The target is a HEPN domain-containing protein from Pseudomonadota, and the sequence used here may be a single domain of it. The site is almost entirely helical and mixes acidic, basic and hydrophobic side chains.

Target sequence: MLDPRELLDLATELATSSGSAGQNPARRCRAVSTAYYALFHALLRRAADEFVGRRHQGEASYTLLYRGFAHARMKQVCEELDKPSLRPVYRDKLKRAAVSPAVRYLATSFVELQEARHRADYDPEAATSDADAARACLLADFGMKSLDQADTAEIRDILALMLMDQRR

Starting binder, a 115-residue nanobody (VHH): QVQLQESGGGLVQPGGSLRLSCAASGSLFSLYTMGWYRQPPGKQREWVATITGEDLKSYADSVKGRFAISRDNAKNTVYLQMNDLKPEDTAVYYCNARRRNVESWGQGTQVTVSS

Predicted complex (target, then binder):
């Protein structure tokens, strides 16, 4: 099982511009993608812990739920959460007009990291700067801290929403 | 989006200190990643420091230990404390604000480190 904190430490190491390391575009791009995956796996681990239980980490049910998350669905949910207020369909599902600041910070971080990761991994014309790599690591750290600070009931509702098939 | 205005630049002797300020207008300041960049004479703009809405910070190697970025979300302001200034720190310093696809720049403030 990937440790989200270890992934973030690695991303930070890749982003650190000590000498020639800061001049390597491949390291900067990898720092961005690794930072995204740190937050991504933090969300997946939290969901599996909440819905299956940490004591069941070695069991098939934990792994199946963990692998049940899709990048696109998670982004879709987080884009909605990043809004000042929720659309009616989301208000009905979450039984709230808006999410807490902690959940909003988490959502913002996730969307921005996924967009940055997509550019770093797949856009041949994109150039990942030192600032981009540093920002990705800070956003991942911020997102993971916001996830830890979020109200448990609220975050459980958000994680459950991420598992739902959009078409039903 | 966010409008930014820098202040606090000037002429200082090597070893001296300056504090730059950047006032931001607009909503949702605490959601923006704020940063400082600089453009030395005849060179491209380079990154100096970044700060998140919850005070997580990162610095370029050339300024670590000498420069400190901070922010006051109640005042919509970000600061750059520059200590032990060197001639190579001479540049126009720019404030930057970034959120999603929105990026805003200030007009810059000149810092000159010379005897």
């Amino acid at each position: 099982m990937l440790d989200p904190r270890e992934l973030l430490d690695l991303a930070t190491e890749l982003a650190t511009s000590s000498g020639s390391a800061g001049q390597n575009p491949a390291r900067r791009c990898r720092a961005v993608s690794t930072a995204y995956y740190a937050l991504f796996h933090a969300l997946l681990r939290r969901a599996a812990d909440e819905f299956v239980g940490r004591r069941h980490q070695g069991e098939a049910s934990y792994t199946l739920l963990y692998r049940g998350f899709a990048h696109a669905r998670m982004k879709q949910v987080c884009e909605e959460l990043d809004k000042p207020s929720l659309r009616p369909v989301y208000r009905d599902k979450l039984k709230r007009a808006a999410v807490s600041p902690a959940v909003r910070y988490l959502a913002t971080s996730f969307v921005e990291l996924q967009e940055a990761r997509h550019r770093a991994d797949y856009d041949p014309e994109a150039a990942t700067s030192d600032a981009d790599a540093a920002r990705a690591c800070l956003l991942a750290d911020f997102g993971m801290k916001s996830l830890d600070q979020a109200d448990t009931a609220e975050i459980r509702d958000i994680l459950a929403l991420m598992l739902m098939d959009q078409r039903r | 989006q966010v409008q930014l205005q820098e202040s606090g630049g000037g002429l200082v002797q090597p070893g001296g200190s300056l504090r730059l300020s950047c006032a931001a207008s607009g909503s949702l300041f605490s959601l923006y990643t704020m940063g400082w960049y600089r453009q030395p004479p005849g060179k491209q703009r380079e990154w100096v420091a970044t700060i998140t809405g919850e005070d997580l910070k990162s610095y370029a190697d050339s300024v670590k230990g000498r420069f400190a970025i901070s922010r006051d979300n109640a005042k919509n302001t970000v600061y750059l404390q520059m200590n032990d200034l060197k001639p190579e720190d001479t540049a126009v310093y720019y404030c930057n604000a970034r959120r999603r696809n929105v990026e805003s720049w200030g007009q810059g403030t000149q810092v000159t480190v010379s005897s």

Numbering runs sequentially along each chain and follows no antibody scheme. All structures and binding outcomes here are computed predictions, and none comes from an assay.

In the starting model, the nanobody's CDR1 meets target Y105 and R135, while CDR2 lies against target L138, D141 and F142. The CDR3 arginines reach target D82, E115 and D132, and framework Y37 and W47 cover the surface around target A131. Each trial modifies the working design, meaning the best design so far.

Trial 1 is T33S in CDR1, where the threonine hydrogen-bonds to target R135 and rests against it. For this variant, predicted binding deteriorates, and T33 stays. No reliable bound arrangement emerges. Serine keeps the hydroxyl but lacks the methyl group, which may supply packing or hold the hydroxyl in position.

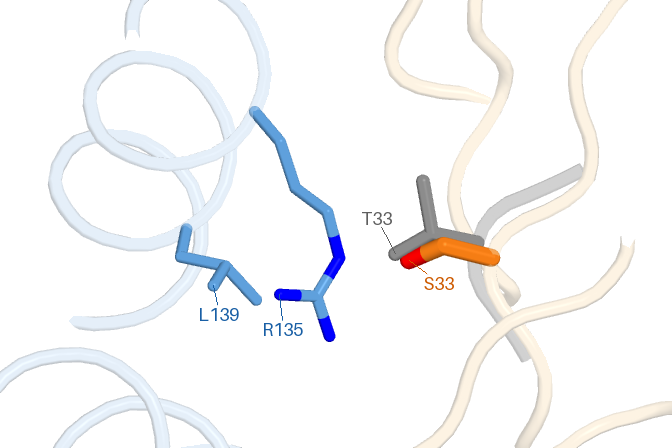
T33S beside target R135 and L139, with the old side chain in gray, the new one in orange and target residues in blue. These views use one predicted model apiece and draw its polar contacts as dashes; some don't hold up in repeat predictions, and the text doesn't count them.

Trial 2 combines E54D and L56R in CDR2 with N101L in CDR3. Binder E54 contacts target F142, L56 contacts target D141 and F142, and N101 only grazes target E115. With the working design as the baseline, the set raises predicted affinity and is carried forward. D54 and R56 keep the earlier contacts, and R56 adds a salt bridge to target D141 and lies against target K145 despite their like charges. L101 remains marginal, while binder S30 gains a hydrogen bond to target Y105. The salt bridge is a plausible contributor, but no substitution is tested alone.

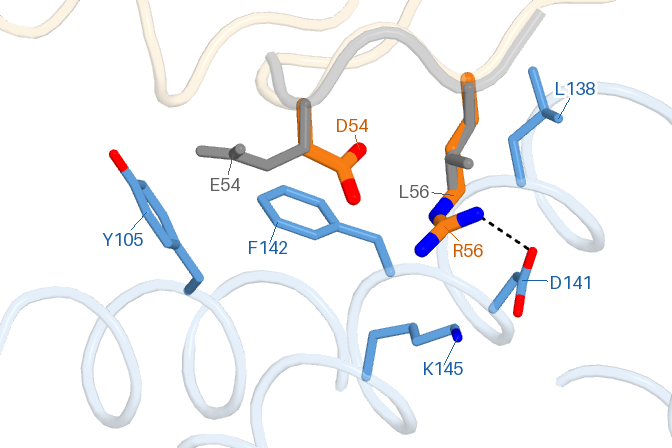
L56R and E54D with target Y105, L138, D141, F142 and K145.

Trial 3 is L28I, at a CDR1 position that just brushes target R104. The variant is expected to bind on par with the working design, so L28 is retained. Isoleucine is equally peripheral, which probably explains why exchanging these isomers matters little.

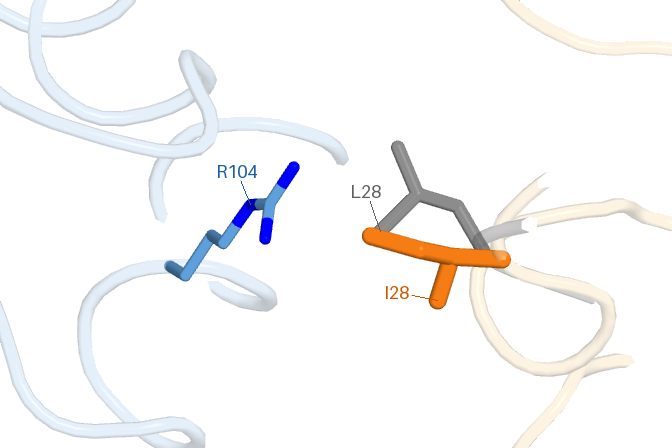
L28I near target R104.

Trial 4 makes T33Q together with K57R and S58G in CDR2. Binder T33 bonds to target R135, S58 sits against target L138, and K57 hardly reaches that leucine. The combination is expected to weaken the complex greatly and is dropped. The binder can no longer be placed with confidence. Glutamine may be too long for the threonine's niche, and glycine may loosen the backbone, but their effects cannot be separated.

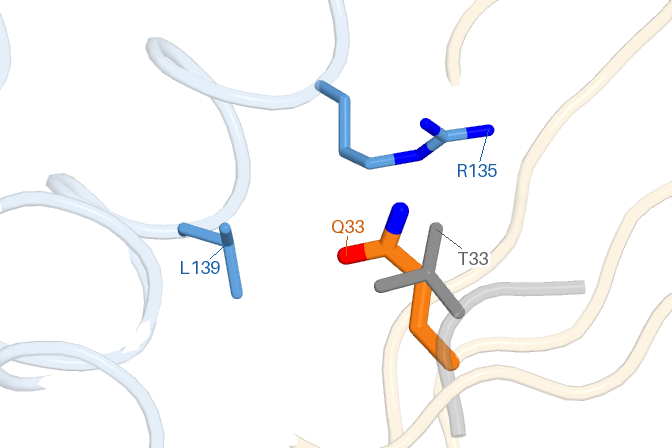
T33Q with target R135 and L139.

Trial 5 is T33I, again replacing the hydrogen-bond partner of target R135. The modelled outcome is a strongly destabilized complex, with no dependable pose, and T33 stays. Isoleucine keeps threonine's branching but is larger and has no hydroxyl. Taken with the serine result, this suggests that the position needs both the hydroxyl and the compact branched shape.

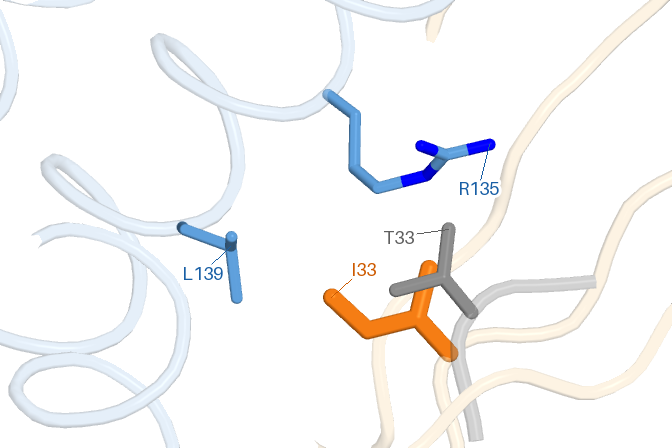
T33I with target R135 and L139.

Trial 6 joins T33S to the CDR2 substitutions G53A and K57M. Whereas T33 engages target R135, binder G53 and K57 only skim target F142 and L138, respectively. Predicted binding deteriorates sharply, and the set is discarded. No trustworthy interface is available to inspect. The loss exceeds that of T33S alone, so the CDR2 changes seem to add harm, perhaps because the loop needs glycine's flexibility at position 53.

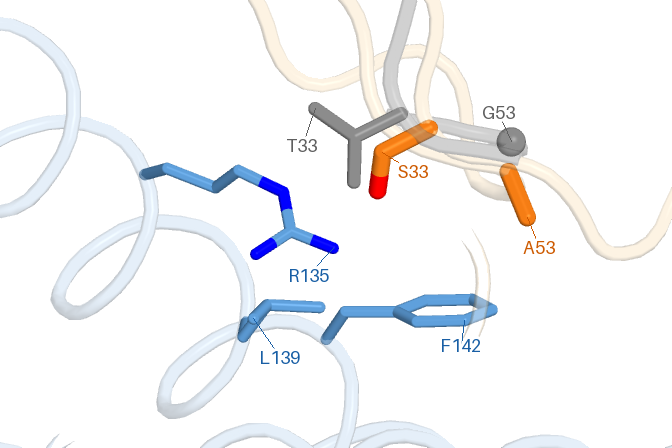
T33S and G53A with target R135, L139 and F142.

Trial 7 is S58Y, changing the small CDR2 residue that lies against target L138. Relative to the working design, it lowers computed affinity by a wide margin and is not kept. The variant finds no convincing placement. An aromatic ring probably needs more room than this helix face leaves.

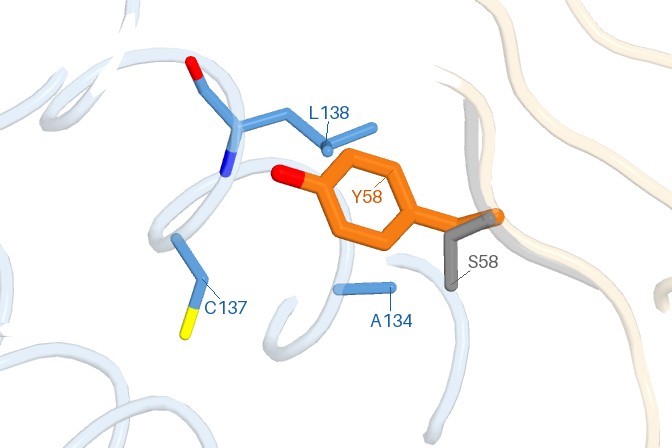
S58Y laid onto the earlier design's pose, with target A134, C137 and L138.

Trial 8 combines T33S, T50Y in CDR2 and R98L in CDR3. Binder T33 contacts target R135, and T50 contacts target L138. Binder R98 forms a salt bridge with target D132, leans on target R135 and lies near the similarly charged target R119. The variant is predicted to bind far more weakly than the working design and is set aside. Its pose is uncertain. T33S is already unfavorable alone, and crowding by tyrosine or loss of the salt bridge could add to that.

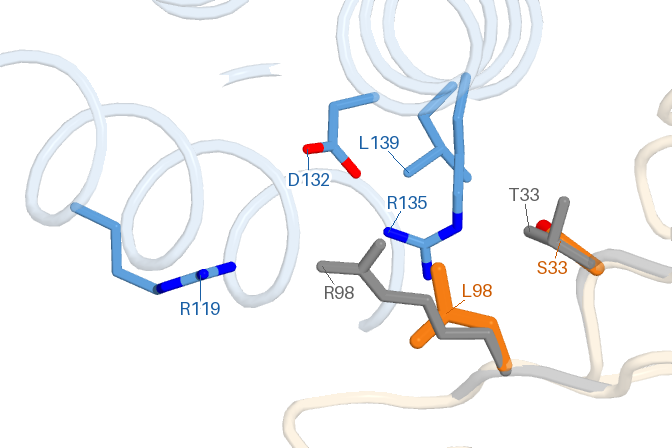
R98L and T33S laid onto the earlier design's pose, with target R119, D132, R135 and L139.

Trial 9 is K57S, at the CDR2 lysine on the fringe of target L138. The substitution is expected to strengthen the complex and enters the working design. Serine makes equally little contact, and neighboring R56 loses its packing against target F142, so the contacts do not explain the gain.

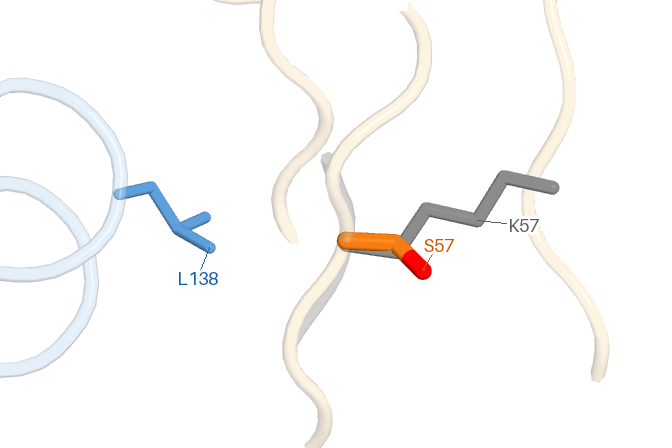
K57S near target L138.

Trial 10 is L31F in CDR1, where leucine rests on target Y105. The computed outcome is a more stable complex, and F31 is carried forward. Phenylalanine contacts both R104 and Y105 of the target, and binder R56 regains target F142. The broad ring likely covers this patch better than leucine does.

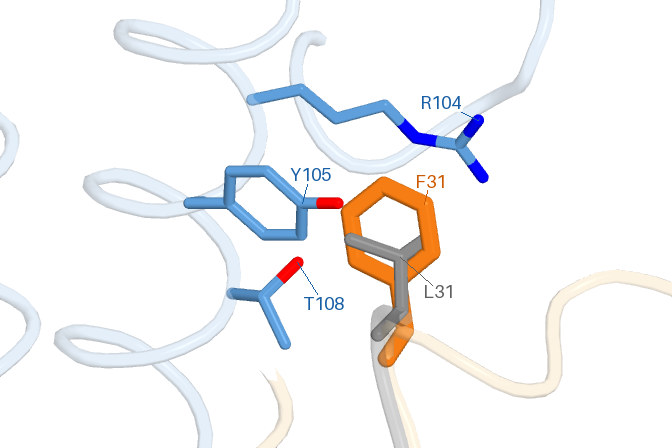
L31F with target R104, Y105 and T108.

Trial 11 makes S58A in CDR2 with R98E and E103Q in CDR3. Binder S58 touches target L138, R98 pairs with target D132 close to target R119 and R135, and E103 has no persistent partner. Predicted binding improves, and all three are adopted. A58 keeps the leucine contact, and Q103 remains unengaged. E98 forms a salt bridge with target R135 but now sits near the like charge of target D132. Binder R100 also gains packing against target E115. Either alanine's nonpolar surface or the altered charges might help, and this trial cannot distinguish them.

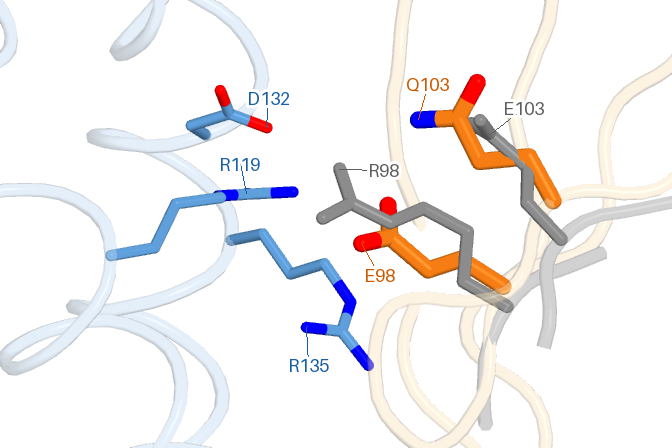
R98E and E103Q with target R119, D132 and R135.

Trial 12 is F31Y, at a ring that now contacts target R104, Y105 and T108. The substitution keeps modelled affinity about at baseline, and F31 stays. Tyrosine retains target R104 and Y105 but loses T108. The aromatic ring seems to be the useful part, with no evident benefit from the hydroxyl.

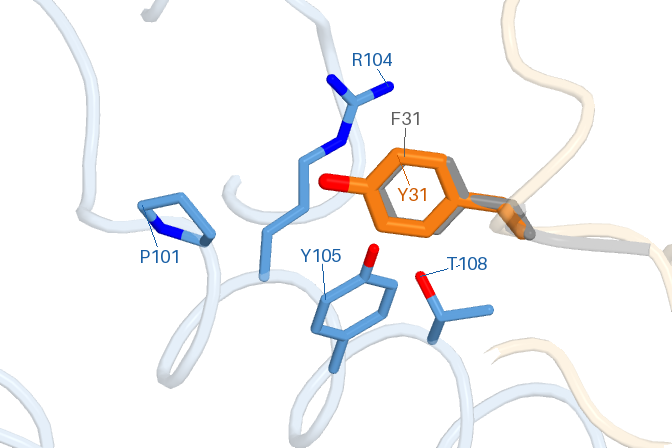
F31Y with target P101, R104, Y105 and T108.

Trial 13 combines T52S in CDR2 with R99S and R100Y in CDR3. Binder T52 touches target L138, and R99 forms salt bridges with target D82 and E112. Binder R100 pairs with target E79, D82 and E115, lies along V111, E112 and E115, and has a backbone hydrogen bond to E112. The variant is expected to show much weaker binding and is dropped. No credible pose remains. Removing both positive charges from this acidic patch is the likeliest cause, although T52S may contribute.

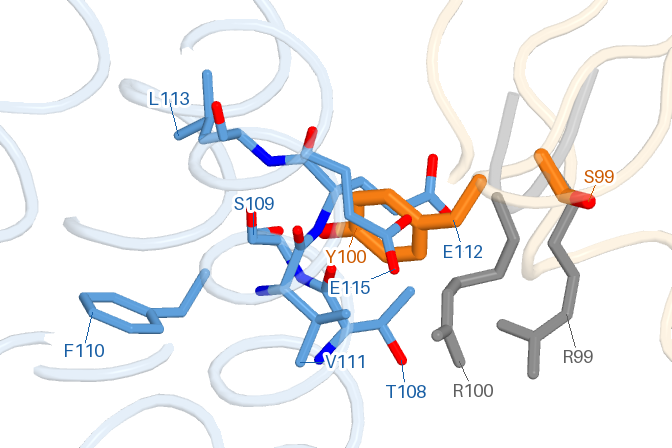
R100Y and R99S laid onto the earlier design's pose, with target T108 through L113 and E115.

Trial 14 is the reversion E98R, replacing the glutamate that pairs with target R135 near target D132. It is predicted to leave the complex about as strong as before, and E98 stays. Arginine recovers the salt bridge to target D132 along with its proximity to target R119 and R135, while binder L101 loses packing against target E115. Either charge apparently meets both attraction and repulsion here. The gain in trial 11 therefore probably owes more to S58A, E103Q or both.

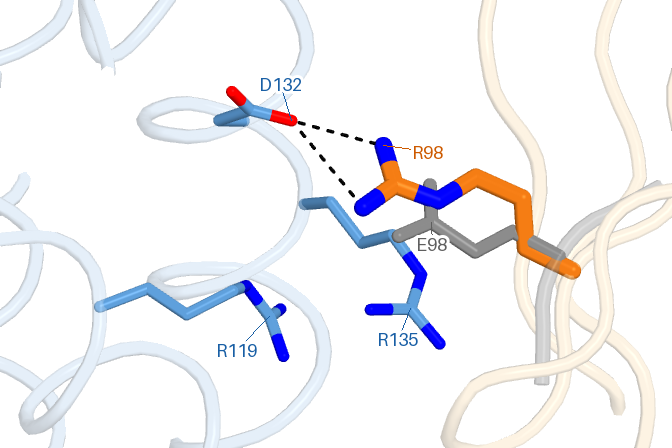
E98R with target R119, D132 and R135.

Trial 15 makes F31D, R99H and R100K. Binder F31 covers target R104, Y105 and T108, while the two arginines engage target E79, D82, E112 and E115. The predicted outcome is a severely destabilized complex, and the working design is unchanged. The bound arrangement is unresolved. Aspartate removes the aromatic surface, histidine is mostly neutral, and lysine bridges several carboxylates less readily than arginine, so any of them could contribute.

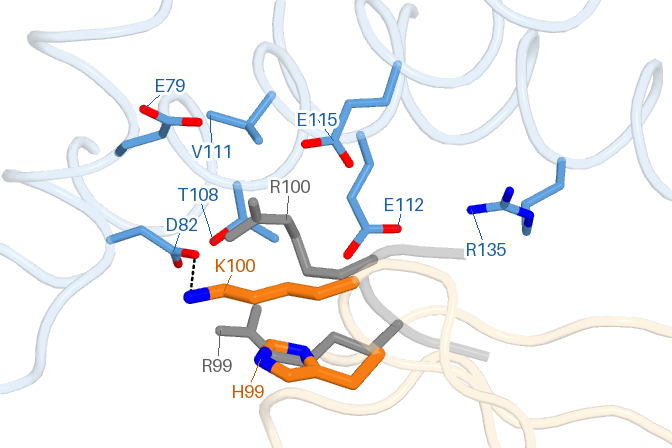
R100K and R99H with target E79, D82, T108, V111, E112, E115 and R135.

The best design overall is the one from trial 11, carrying L31F, E54D, L56R, K57S, S58A, R98E, N101L and E103Q. It is predicted to bind far better than the start, and its interface is modelled with confidence.

Final sequence: QVQLQESGGGLVQPGGSLRLSCAASGSLFSFYTMGWYRQPPGKQREWVATITGDDRSAYADSVKGRFAISRDNAKNTVYLQMNDLKPEDTAVYYCNAERRLVQSWGQGTQVTVSS

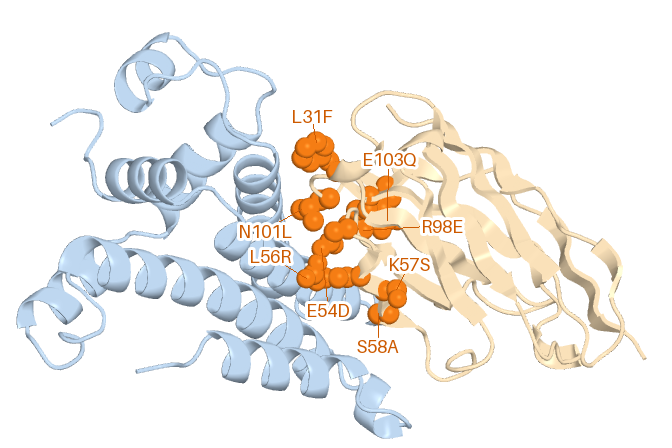
The whole final complex, with the target in pale blue, the binder in pale orange and side chains that differ from the start as orange spheres.

Against this target, the predictions favor arginines at binder positions 99 and 100, facing the acidic patch of target E79, D82, E112 and E115, although these are changed only in groups. They favor threonine at 33 against target R135, and an aromatic ring at 31 over target R104 and Y105. Around target L138, compact side chains such as binder T50, T52 and A58 fit well, while R56 offers a positive partner for target D141. Framework Y37 and W47 pack near target A131 and are never varied. Serine is preferred to lysine at 57, position 98 accepts arginine or glutamate, and position 28 accepts leucine or isoleucine. The predictions argue against replacing T33, placing a bulky ring at 58, or giving up the arginine pair at 99 and 100.